# Designing an antibody Fv against bacterial glutaredoxin

Target, bacterial glutaredoxin: MTAPVKLYTTRFCPYCVSAKRLLQNKHVDYLEISVDGDLNKRAEMTELSGRRTVPQIWIGDLHIGGFDELAALDRQGRLDSLLEQAQ

Starting Fv, numbered sequentially along each chain: VH: QVQLQQSGPRLVRPSQTLSLTCAISGDSITARGFFWSWIRQSPSRGLEWLGRTFAYDSEFNKYAVSVESRITVNPDTSRNQFTLQLNSVTPEDTALYYCAREAFEGGDDHYFDYWGQGTLVTVSS VL: QSALTQPASVSGSPGQSITISCTGTSSDVFLYKSIHWYQQHPDKAPKVLLYETSKRASGVSSRFSGSKSGNTASLTISGLQAEDQADYHCQSLDDDGYSVFGGGTKLTVL

Folding the sequences together gives this model.
């Protein structure tokens, strides 16, 4: 039942807010991992994604990237099928 | 080379609106990972951040509590610039005003990597 | 509400090392905040010197280094030179998303 969507985020990042809104509008459950004040979680994100920036988003084992990549998949009509496969 | 060029009046009377413009060259105001901020400096208060705008969505604009009832910061993407408007000024608003690009894309990195040249604004009768 | 406290002035002689402190409120949150440093020469705009506590901005000499321990961030200038005489400001993002500057430190090179 738990959606396999995972995001690393910070509190004051507009792209993080936009990514969460997009997923919420699609009624997707997601795991949010805050890296605010958490050096271990930031190191974990950097290691897994190869990037220091937030957000970083996974659908299942697939690394999507940040908000731009997520939004591009949605505009292309590909996001819904990726989310259905993960669930 | 990113450069921020300020313009606007240097003398404003009490109760009027202070308006300043910051023109951006060498990058776009819509470049990813930046807010655009105004900061002022006075001998009594040092550097004081006033507010920021996000070119994509004004929901993410934020203003210092001390000025939030009087301040507006707006982007102008067609001219690649942003503005400060500070209403109902008093002599205590006399300061050296700077615009700055505010990097944020590390999440906790809100720092100012490029600054305008500064505009000394005097509020006096 | 967060405040950043800097000494009002520090001094040193050419060739020496000096350290400028930036102290936050007693909070575990400060331990993980990034602290940024700006150099400001007289009649000039501030210029970013260090960001993310210890990363040097482009073109900044390796004589400038930064660190943070507990509730205090430090800017260290080694091999002090006359042109290092300037004001130095620390800055961070507070818990409510406001940018906050320290009071500034005037460095005098004797």
């Amino acid at each position: 039942m738990t959606a396999p969507v995972k995001l690393y985020t910070t509190r004051f990042c507009p792209y993080c807010v936009s990514a969460k809104r997009l997923l919420q509008n699609k009624h997707v459950d997601y795991l949010e991992i805050s890296v605010d004040g958490d050096l271990n979680k930031r190191a974990e994100m950097t290691e897994l994604s190869g990037r220091r920036t937030v957000p970083q988003i996974w659908i299942g084992d697939l690394h999507i990237g940040g908000f731009d990549e997520l939004a591009a998949l949605d505009r292309q009509g590909r996001l819904d099928s990726l989310l259905e496969q993960a669930q | 080379q990113v450069q921020l060029q300020q313009s606007g009046p240097r003398l404003v009377r009490p109760s009027q609106t202070l308006s300043l413009t910051c023109a951006i060259s060498g990058d776009s105001i819509t470049a990813r990972g930046f807010f655009w901020s105004w900061i002022r400096q006075s001998p009594s208060r040092g550097l004081e951040w006033l507010g920021r705008t996000f070119a994509y969505d004004s929901e993410f604009n934020k203003y210092a509590v001390s000025v939030e009832s009087r301040i507006t910061v707006n982007p102008d993407t067609s001219r690649n610039q942003f503005t400060l408007q500070l209403n109902s000024v008093t002599p205590e608003d006399t300061a050296l005003y700077y615009c700055a690009r505010e990097a944020f894309e590390g999440g906790d990195d809100h720092y100012f990597d490029y600054w305008g040249q500064g505009t000394l604004v005097t509020v006096s009768s | 509400q967060s405040a950043l406290t800097q000494p009002a002035s520090v001094s040193g002689s050419p060739g020496q090392s000096i350290t400028i402190s930036c102290t936050g409120t007693s909070s575990d949150v400060f331990l993980y905040k990034s602290i940024h440093w700006y150099q400001q020469h007289p009649d000039k705009a501030p210029k970013v010197l260090l960001y993310e506590t210890s990363k040097r901005a482009s073109g900044v000499s390796s004589r400038f280094s930064g660190s943070k321990s507990g509730n205090t961030a430090s800017l260290t200038i080694s091999g002090l030179q006359a042109e290092d005489q300037a004001d130095y400001h620390c800055q961070s993002l507070d818990d409510d998303g406001y940018s906050v500057f320290g009071g500034g430190t005037k460095l005098t090179v004797l």

All structures and binding effects described here were predicted by computation, and none was measured in a laboratory.

## The heavy-chain loops and light CDR3

The first candidate combined heavy F60M + light D96T and ranked lower than the starting design, which remained the incumbent. Heavy Met60 lay against target Pro14 and Val17, as the phenylalanine had, and light position 96 still only grazed target Phe12. Elsewhere, heavy Asp57 gained a salt bridge to target Arg21, while light Glu52 lost one to target Arg52. A rigid ring may suit the Pro14 patch better than a flexible chain, but neither mutation was tested alone.

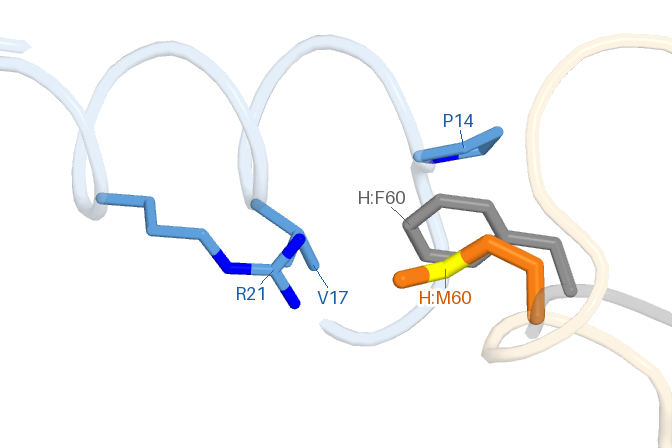
Heavy F60M beside target Pro14, Val17 and Arg21, with the old side chain gray, the new one orange and target residues blue. The close-ups each come from a single predicted structure, whose polar contacts are dashed; the description keeps to bonds found in a majority of the models.

Heavy G106W + light D96Q left predicted binding about the same. Heavy Gly106 had made a backbone hydrogen bond to target Arg42, whereas the tryptophan rested on target Arg52 and Thr53, perhaps an even trade. Light Gln96 stayed at the fringe of target Phe12, and neither mutation was kept.

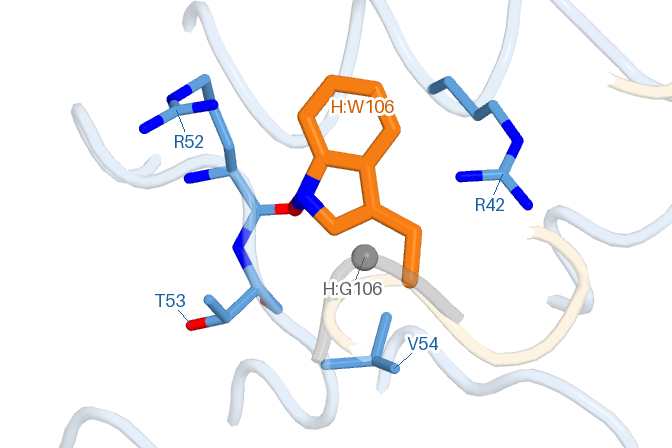
Heavy G106W with target Arg42, Arg52, Thr53 and Val54.

With heavy G33Y + heavy E105L + light L93Y + light G97F, the modelled interface deteriorated. Heavy Tyr33 leaned on target Tyr15 and hydrogen-bonded to target Asp68, but lacked the glycine's backbone bond to Tyr15. Heavy Leu105 nearly lost hold of target Thr53, and light Phe97 met target Phe12 as light position 93 left it. The pose shifted, suggesting that the added bulk did not fit the original arrangement.

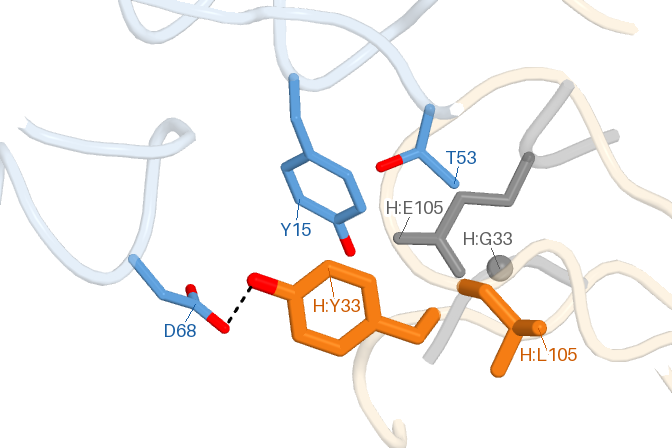
Heavy G33Y + heavy E105L with target Tyr15, Thr53 and Asp68.

## The light chain beside target Gly37 and Arg11

Light Y32L ranked level with the incumbent and was not adopted. The tyrosine had covered target Gly37 and Leu39; the leucine instead formed a main-chain hydrogen bond with Gly37, and heavy Glu105 made another with target Val54. The aromatic ring therefore appeared dispensable.

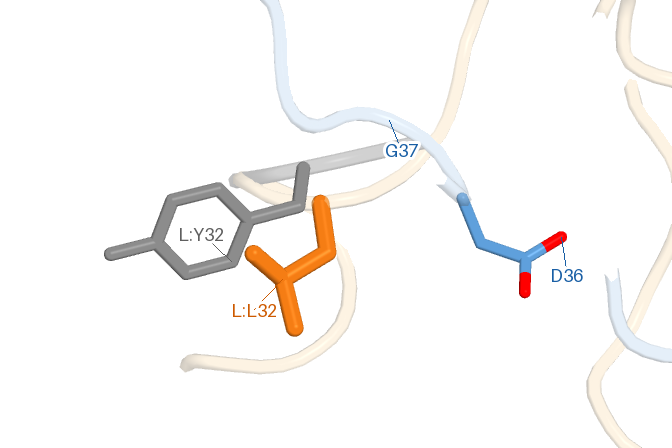
Light Y32L near target Asp36 and Gly37, with the old binder laid onto the new pose.

Light D95Y was computed to be unfavorable. The position kept its backbone hydrogen bond to target Arg11 and added packing against it, but heavy Gly106 lost its bond to target Arg42. Removing a negative charge near an arginine may have cost more than the ring returned.

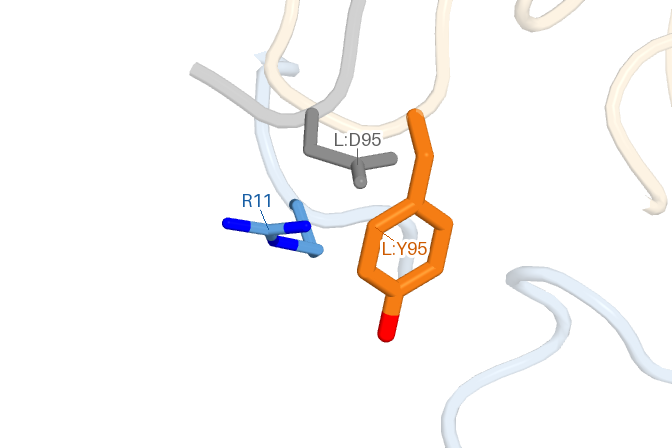
Light D95Y beside target Arg11.

## Around target Tyr15 and Arg42

Predicted binding was weaker for heavy R32E + heavy F54L + heavy E105K + heavy D109N. Heavy Arg32 had lain against target Tyr15 and formed a salt bridge with target Asp68, which glutamate could not reproduce. Heavy Leu54 reached target Pro14 but no longer Tyr15, heavy Lys105 only brushed target Thr53, and neutral heavy Asn109 gave up the salt bridge to target Arg52. The pose moved, and the cost could not be assigned to any one mutation.

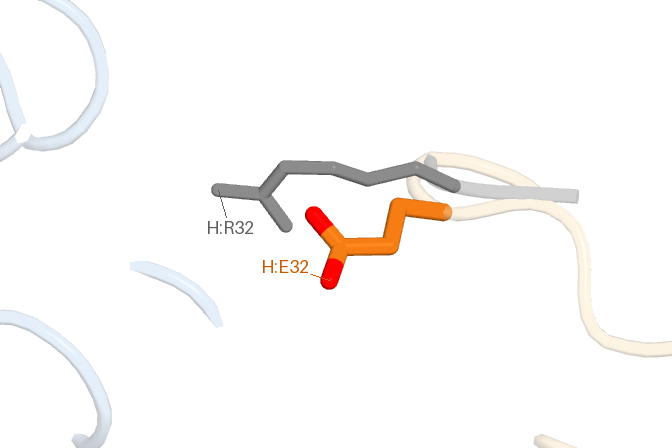
Heavy R32E, with the old binder laid onto the new pose and no target residue near enough to draw.

Heavy Y56P + heavy F60S + heavy G106R + light G97P ranked lower. Small, polar heavy Ser60 lost most of the phenylalanine's contact with target Pro14 and Val17. Heavy Arg106 kept the backbone bond to target Arg42 but put a like charge beside it. Either could have hurt, as could the prolines, which restrict loop geometry, although light Pro97 did settle against target Phe12.

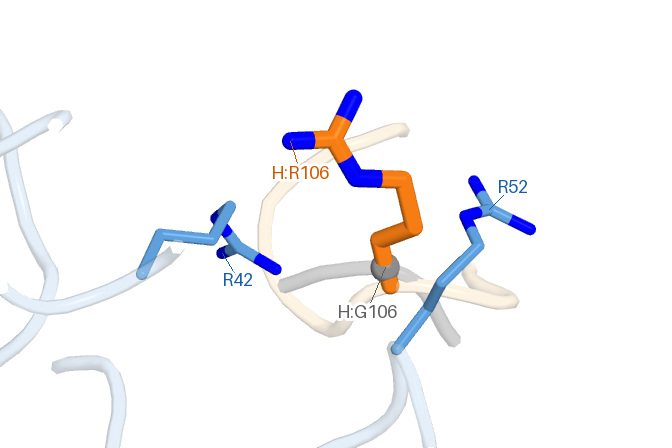
Heavy G106R with target Arg42 and Arg52.

Heavy F54M + heavy F104W + light Y32M + light D96M was computed to be strongly unfavorable. The complex could not be modelled reliably, so there were no new contacts to interpret. In the incumbent, heavy Phe54 and Phe104 both pressed on target Pro14 and Tyr15, and reshaping them together may have spoiled a close fit.

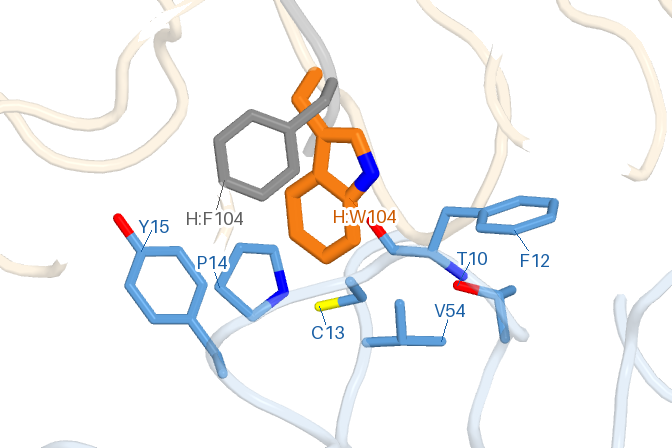
Heavy F104W, laid onto the earlier design's pose, with target Phe12, Cys13, Pro14 and Tyr15 among its neighbors.

With heavy A103P + heavy G107A, the modelled interface improved, and this candidate became the incumbent. Heavy Ala107 nestled against target Arg42, which the glycine had only skimmed, while heavy position 103 made no lasting target contact before or after. Heavy Glu105 gained a main-chain hydrogen bond with target Val54 as heavy Gly106 lost its bond to target Arg42. Both mutations reduce backbone freedom, so together they may have steadied heavy CDR3 in a useful shape.

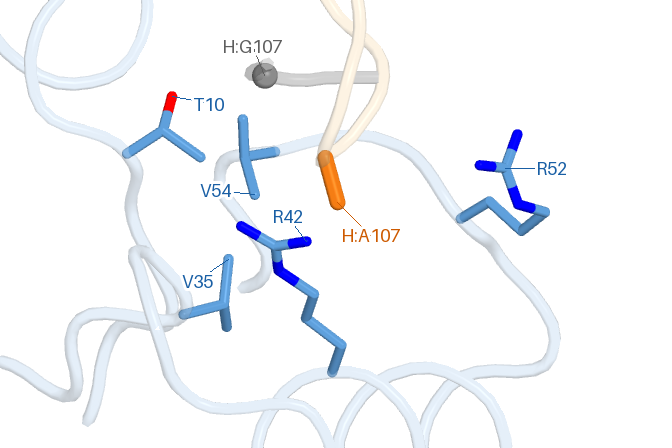
Heavy G107A with target Thr10, Val35, Arg42, Arg52 and Val54.

Heavy R32P made predicted binding much weaker, and no trustworthy placement on the target emerged. Proline could supply neither the arginine's salt bridge to target Asp68 nor its long contact with target Tyr15, and it may also have distorted heavy CDR1.

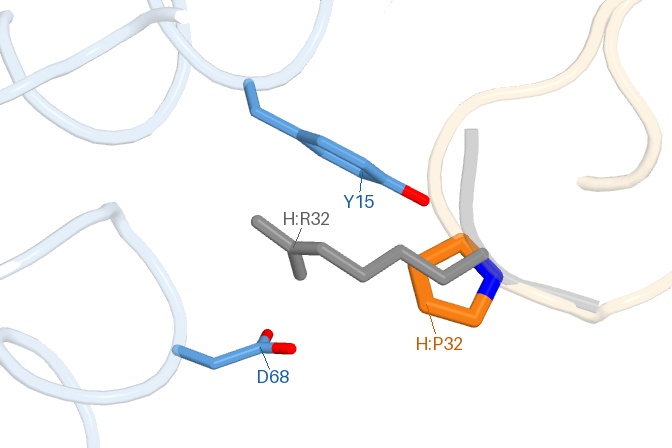
Heavy R32P with target Tyr15 and Asp68.

Light Y32A + light G97A ranked far lower. Light position 32 moved from target Gly37 to Leu39, and light Ala97 closed in on target Phe12. In the shifted pose, light Lys33 approached the like-charged target Arg42, heavy Phe54 and Glu105 left target Tyr15, and heavy Phe104 left target Cys13. These light-chain mutations thus seemed to unseat the heavy chain as well.

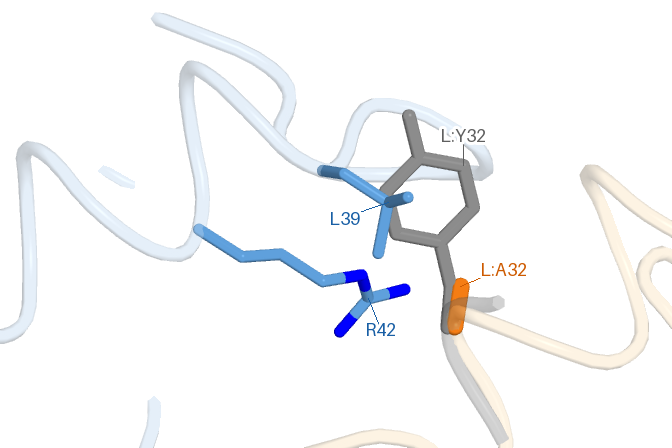
Light Y32A near target Leu39 and Arg42, with the old binder laid onto the new pose.

Heavy F54L, now tested alone, caused the modelled interface to deteriorate sharply. As before, leucine retained target Pro14 but lost target Tyr15, and the pose shifted. Heavy Gly33 and Glu105 also lost their contacts with that tyrosine. Hydrophobicity alone was apparently insufficient: the broad, flat ring probably mattered because it spanned both target residues.

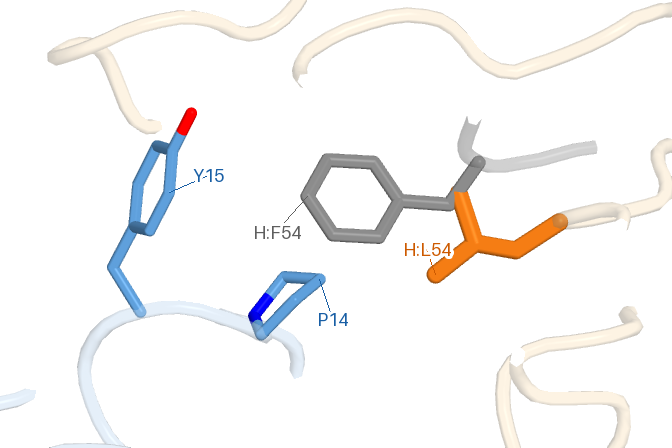
Heavy F54L with target Pro14 and Tyr15.

## Light CDR2, light CDR1 and heavy CDR3

Light T53I was computed to be favorable and was carried forward. Neither threonine nor isoleucine touched the target consistently, so the contacts did not explain the gain.

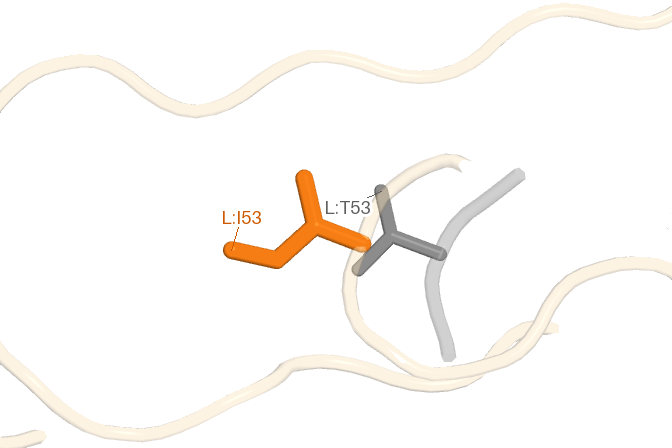
Light T53I, with no target residue close enough to draw.

Heavy Y56H + heavy Y111D + light Y32L + light S34Y gave stronger predicted binding and replaced the incumbent. Light Ser34 had scarcely reached target Arg42, whereas the longer tyrosine lay against target Asp36 and hydrogen-bonded to it. Light Leu32 let go of target Gly37, and both mutated heavy positions stayed without stable target contact. Elsewhere, light Phe30 settled onto target Arg11 and Phe12, heavy Gly106 regained its bond to target Arg42, and heavy Asp108 lost its salt bridge there. Light Tyr34 was a plausible contributor, but no candidate isolated it.

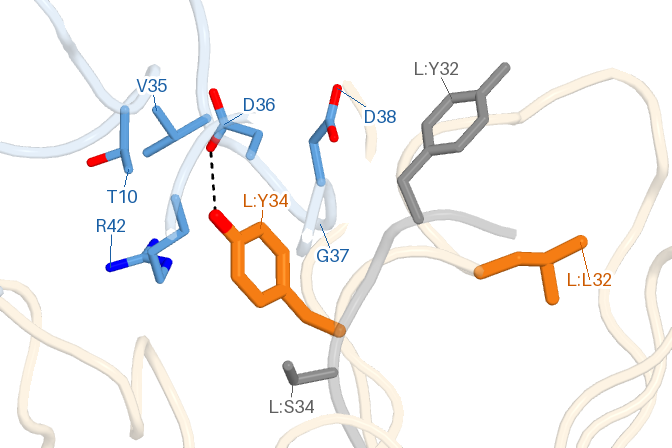
Light S34Y + light Y32L with target residues including Asp36, Gly37 and Arg42.

Heavy F104N + heavy D109R + light F30N + light G97S ranked much lower. The polar asparagines gave up the packing of heavy Phe104 against target Cys13, Pro14 and Tyr15, and of light Phe30 against target Arg11, Phe12 and Asp36. Charge reversal at heavy position 109 removed a salt bridge to target Arg42. These losses together presumably outweighed the closer contact of light Ser97 with target Phe12 and new salt bridges elsewhere.

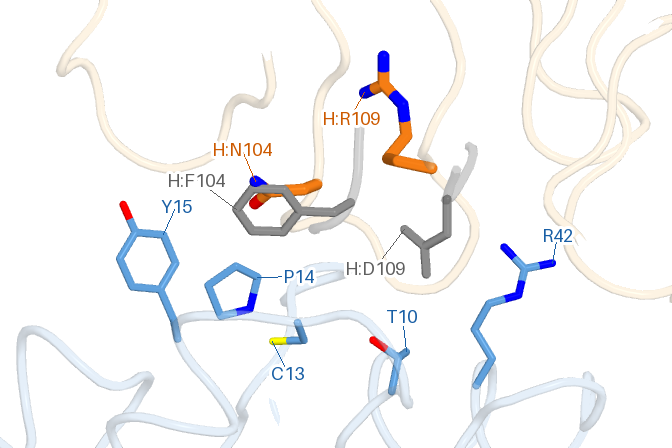
Heavy F104N + heavy D109R with target Thr10, Cys13, Pro14, Tyr15 and Arg42.

Heavy G106R alone was computed to be roughly neutral, and the incumbent stayed. The arginine exchanged the glycine's backbone bond to target Arg42 for packing against target Arg52, despite their like charges. This hinted that the earlier combination containing it had suffered from its other mutations, though the surrounding design had since changed.

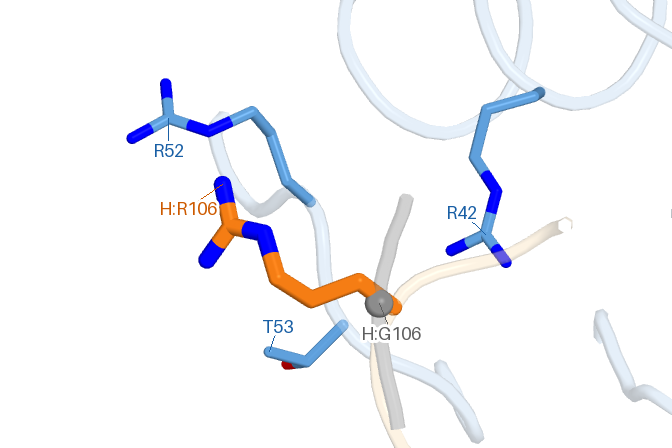
Heavy G106R with target Arg42, Arg52 and Thr53.

## The interface as a whole

The best design was the last incumbent, carrying heavy Y56H + A103P + G107A + Y111D and light Y32L + S34Y + T53I. It ranked far higher than the start, and its interface was predicted with confidence.

Final Fv: VH: QVQLQQSGPRLVRPSQTLSLTCAISGDSITARGFFWSWIRQSPSRGLEWLGRTFAHDSEFNKYAVSVESRITVNPDTSRNQFTLQLNSVTPEDTALYYCAREPFEGADDHDFDYWGQGTLVTVSS VL: QSALTQPASVSGSPGQSITISCTGTSSDVFLLKYIHWYQQHPDKAPKVLLYEISKRASGVSSRFSGSKSGNTASLTISGLQAEDQADYHCQSLDDDGYSVFGGGTKLTVL

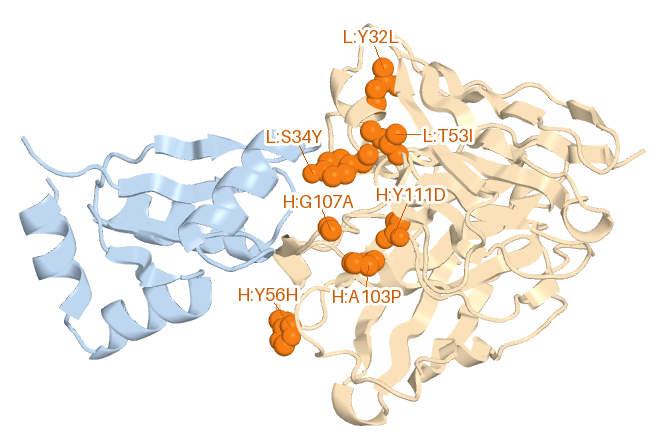
The whole final complex, with the target pale blue, the binder pale orange and side chains that differ from the start as orange spheres.

The predictions favored aromatic cover over target Pro14 and Tyr15. The evidence was clearest for heavy Phe54, while heavy Phe60 and Phe104 were replaced only in combinations. Beside this patch, they favored a long, positive side chain at heavy position 32 to pair with target Asp68 and, less certainly, glycine at heavy position 33 for its backbone bond to target Tyr15.

Along the target's loops, the preferred design set acidic heavy Asp109 against target Arg42, light Asp95 beside target Arg11, hydrophobic light Phe30 and Leu93 on target Phe12, and hydrogen-bonding light Tyr34 on target Asp36. A presumably stiffer heavy CDR3 bonded to target Val54 through the backbone of heavy Glu105, while heavy position 106 tolerated large side chains without benefit.

The predictions argued against shrinking the central phenylalanines, removing heavy Arg32 or putting tyrosine at light position 95. Replacing light Gly97 also called for caution, since every such candidate ranked lower, although always with other mutations present. Each computed gain left the central aromatic residues intact and adjusted the positions around them.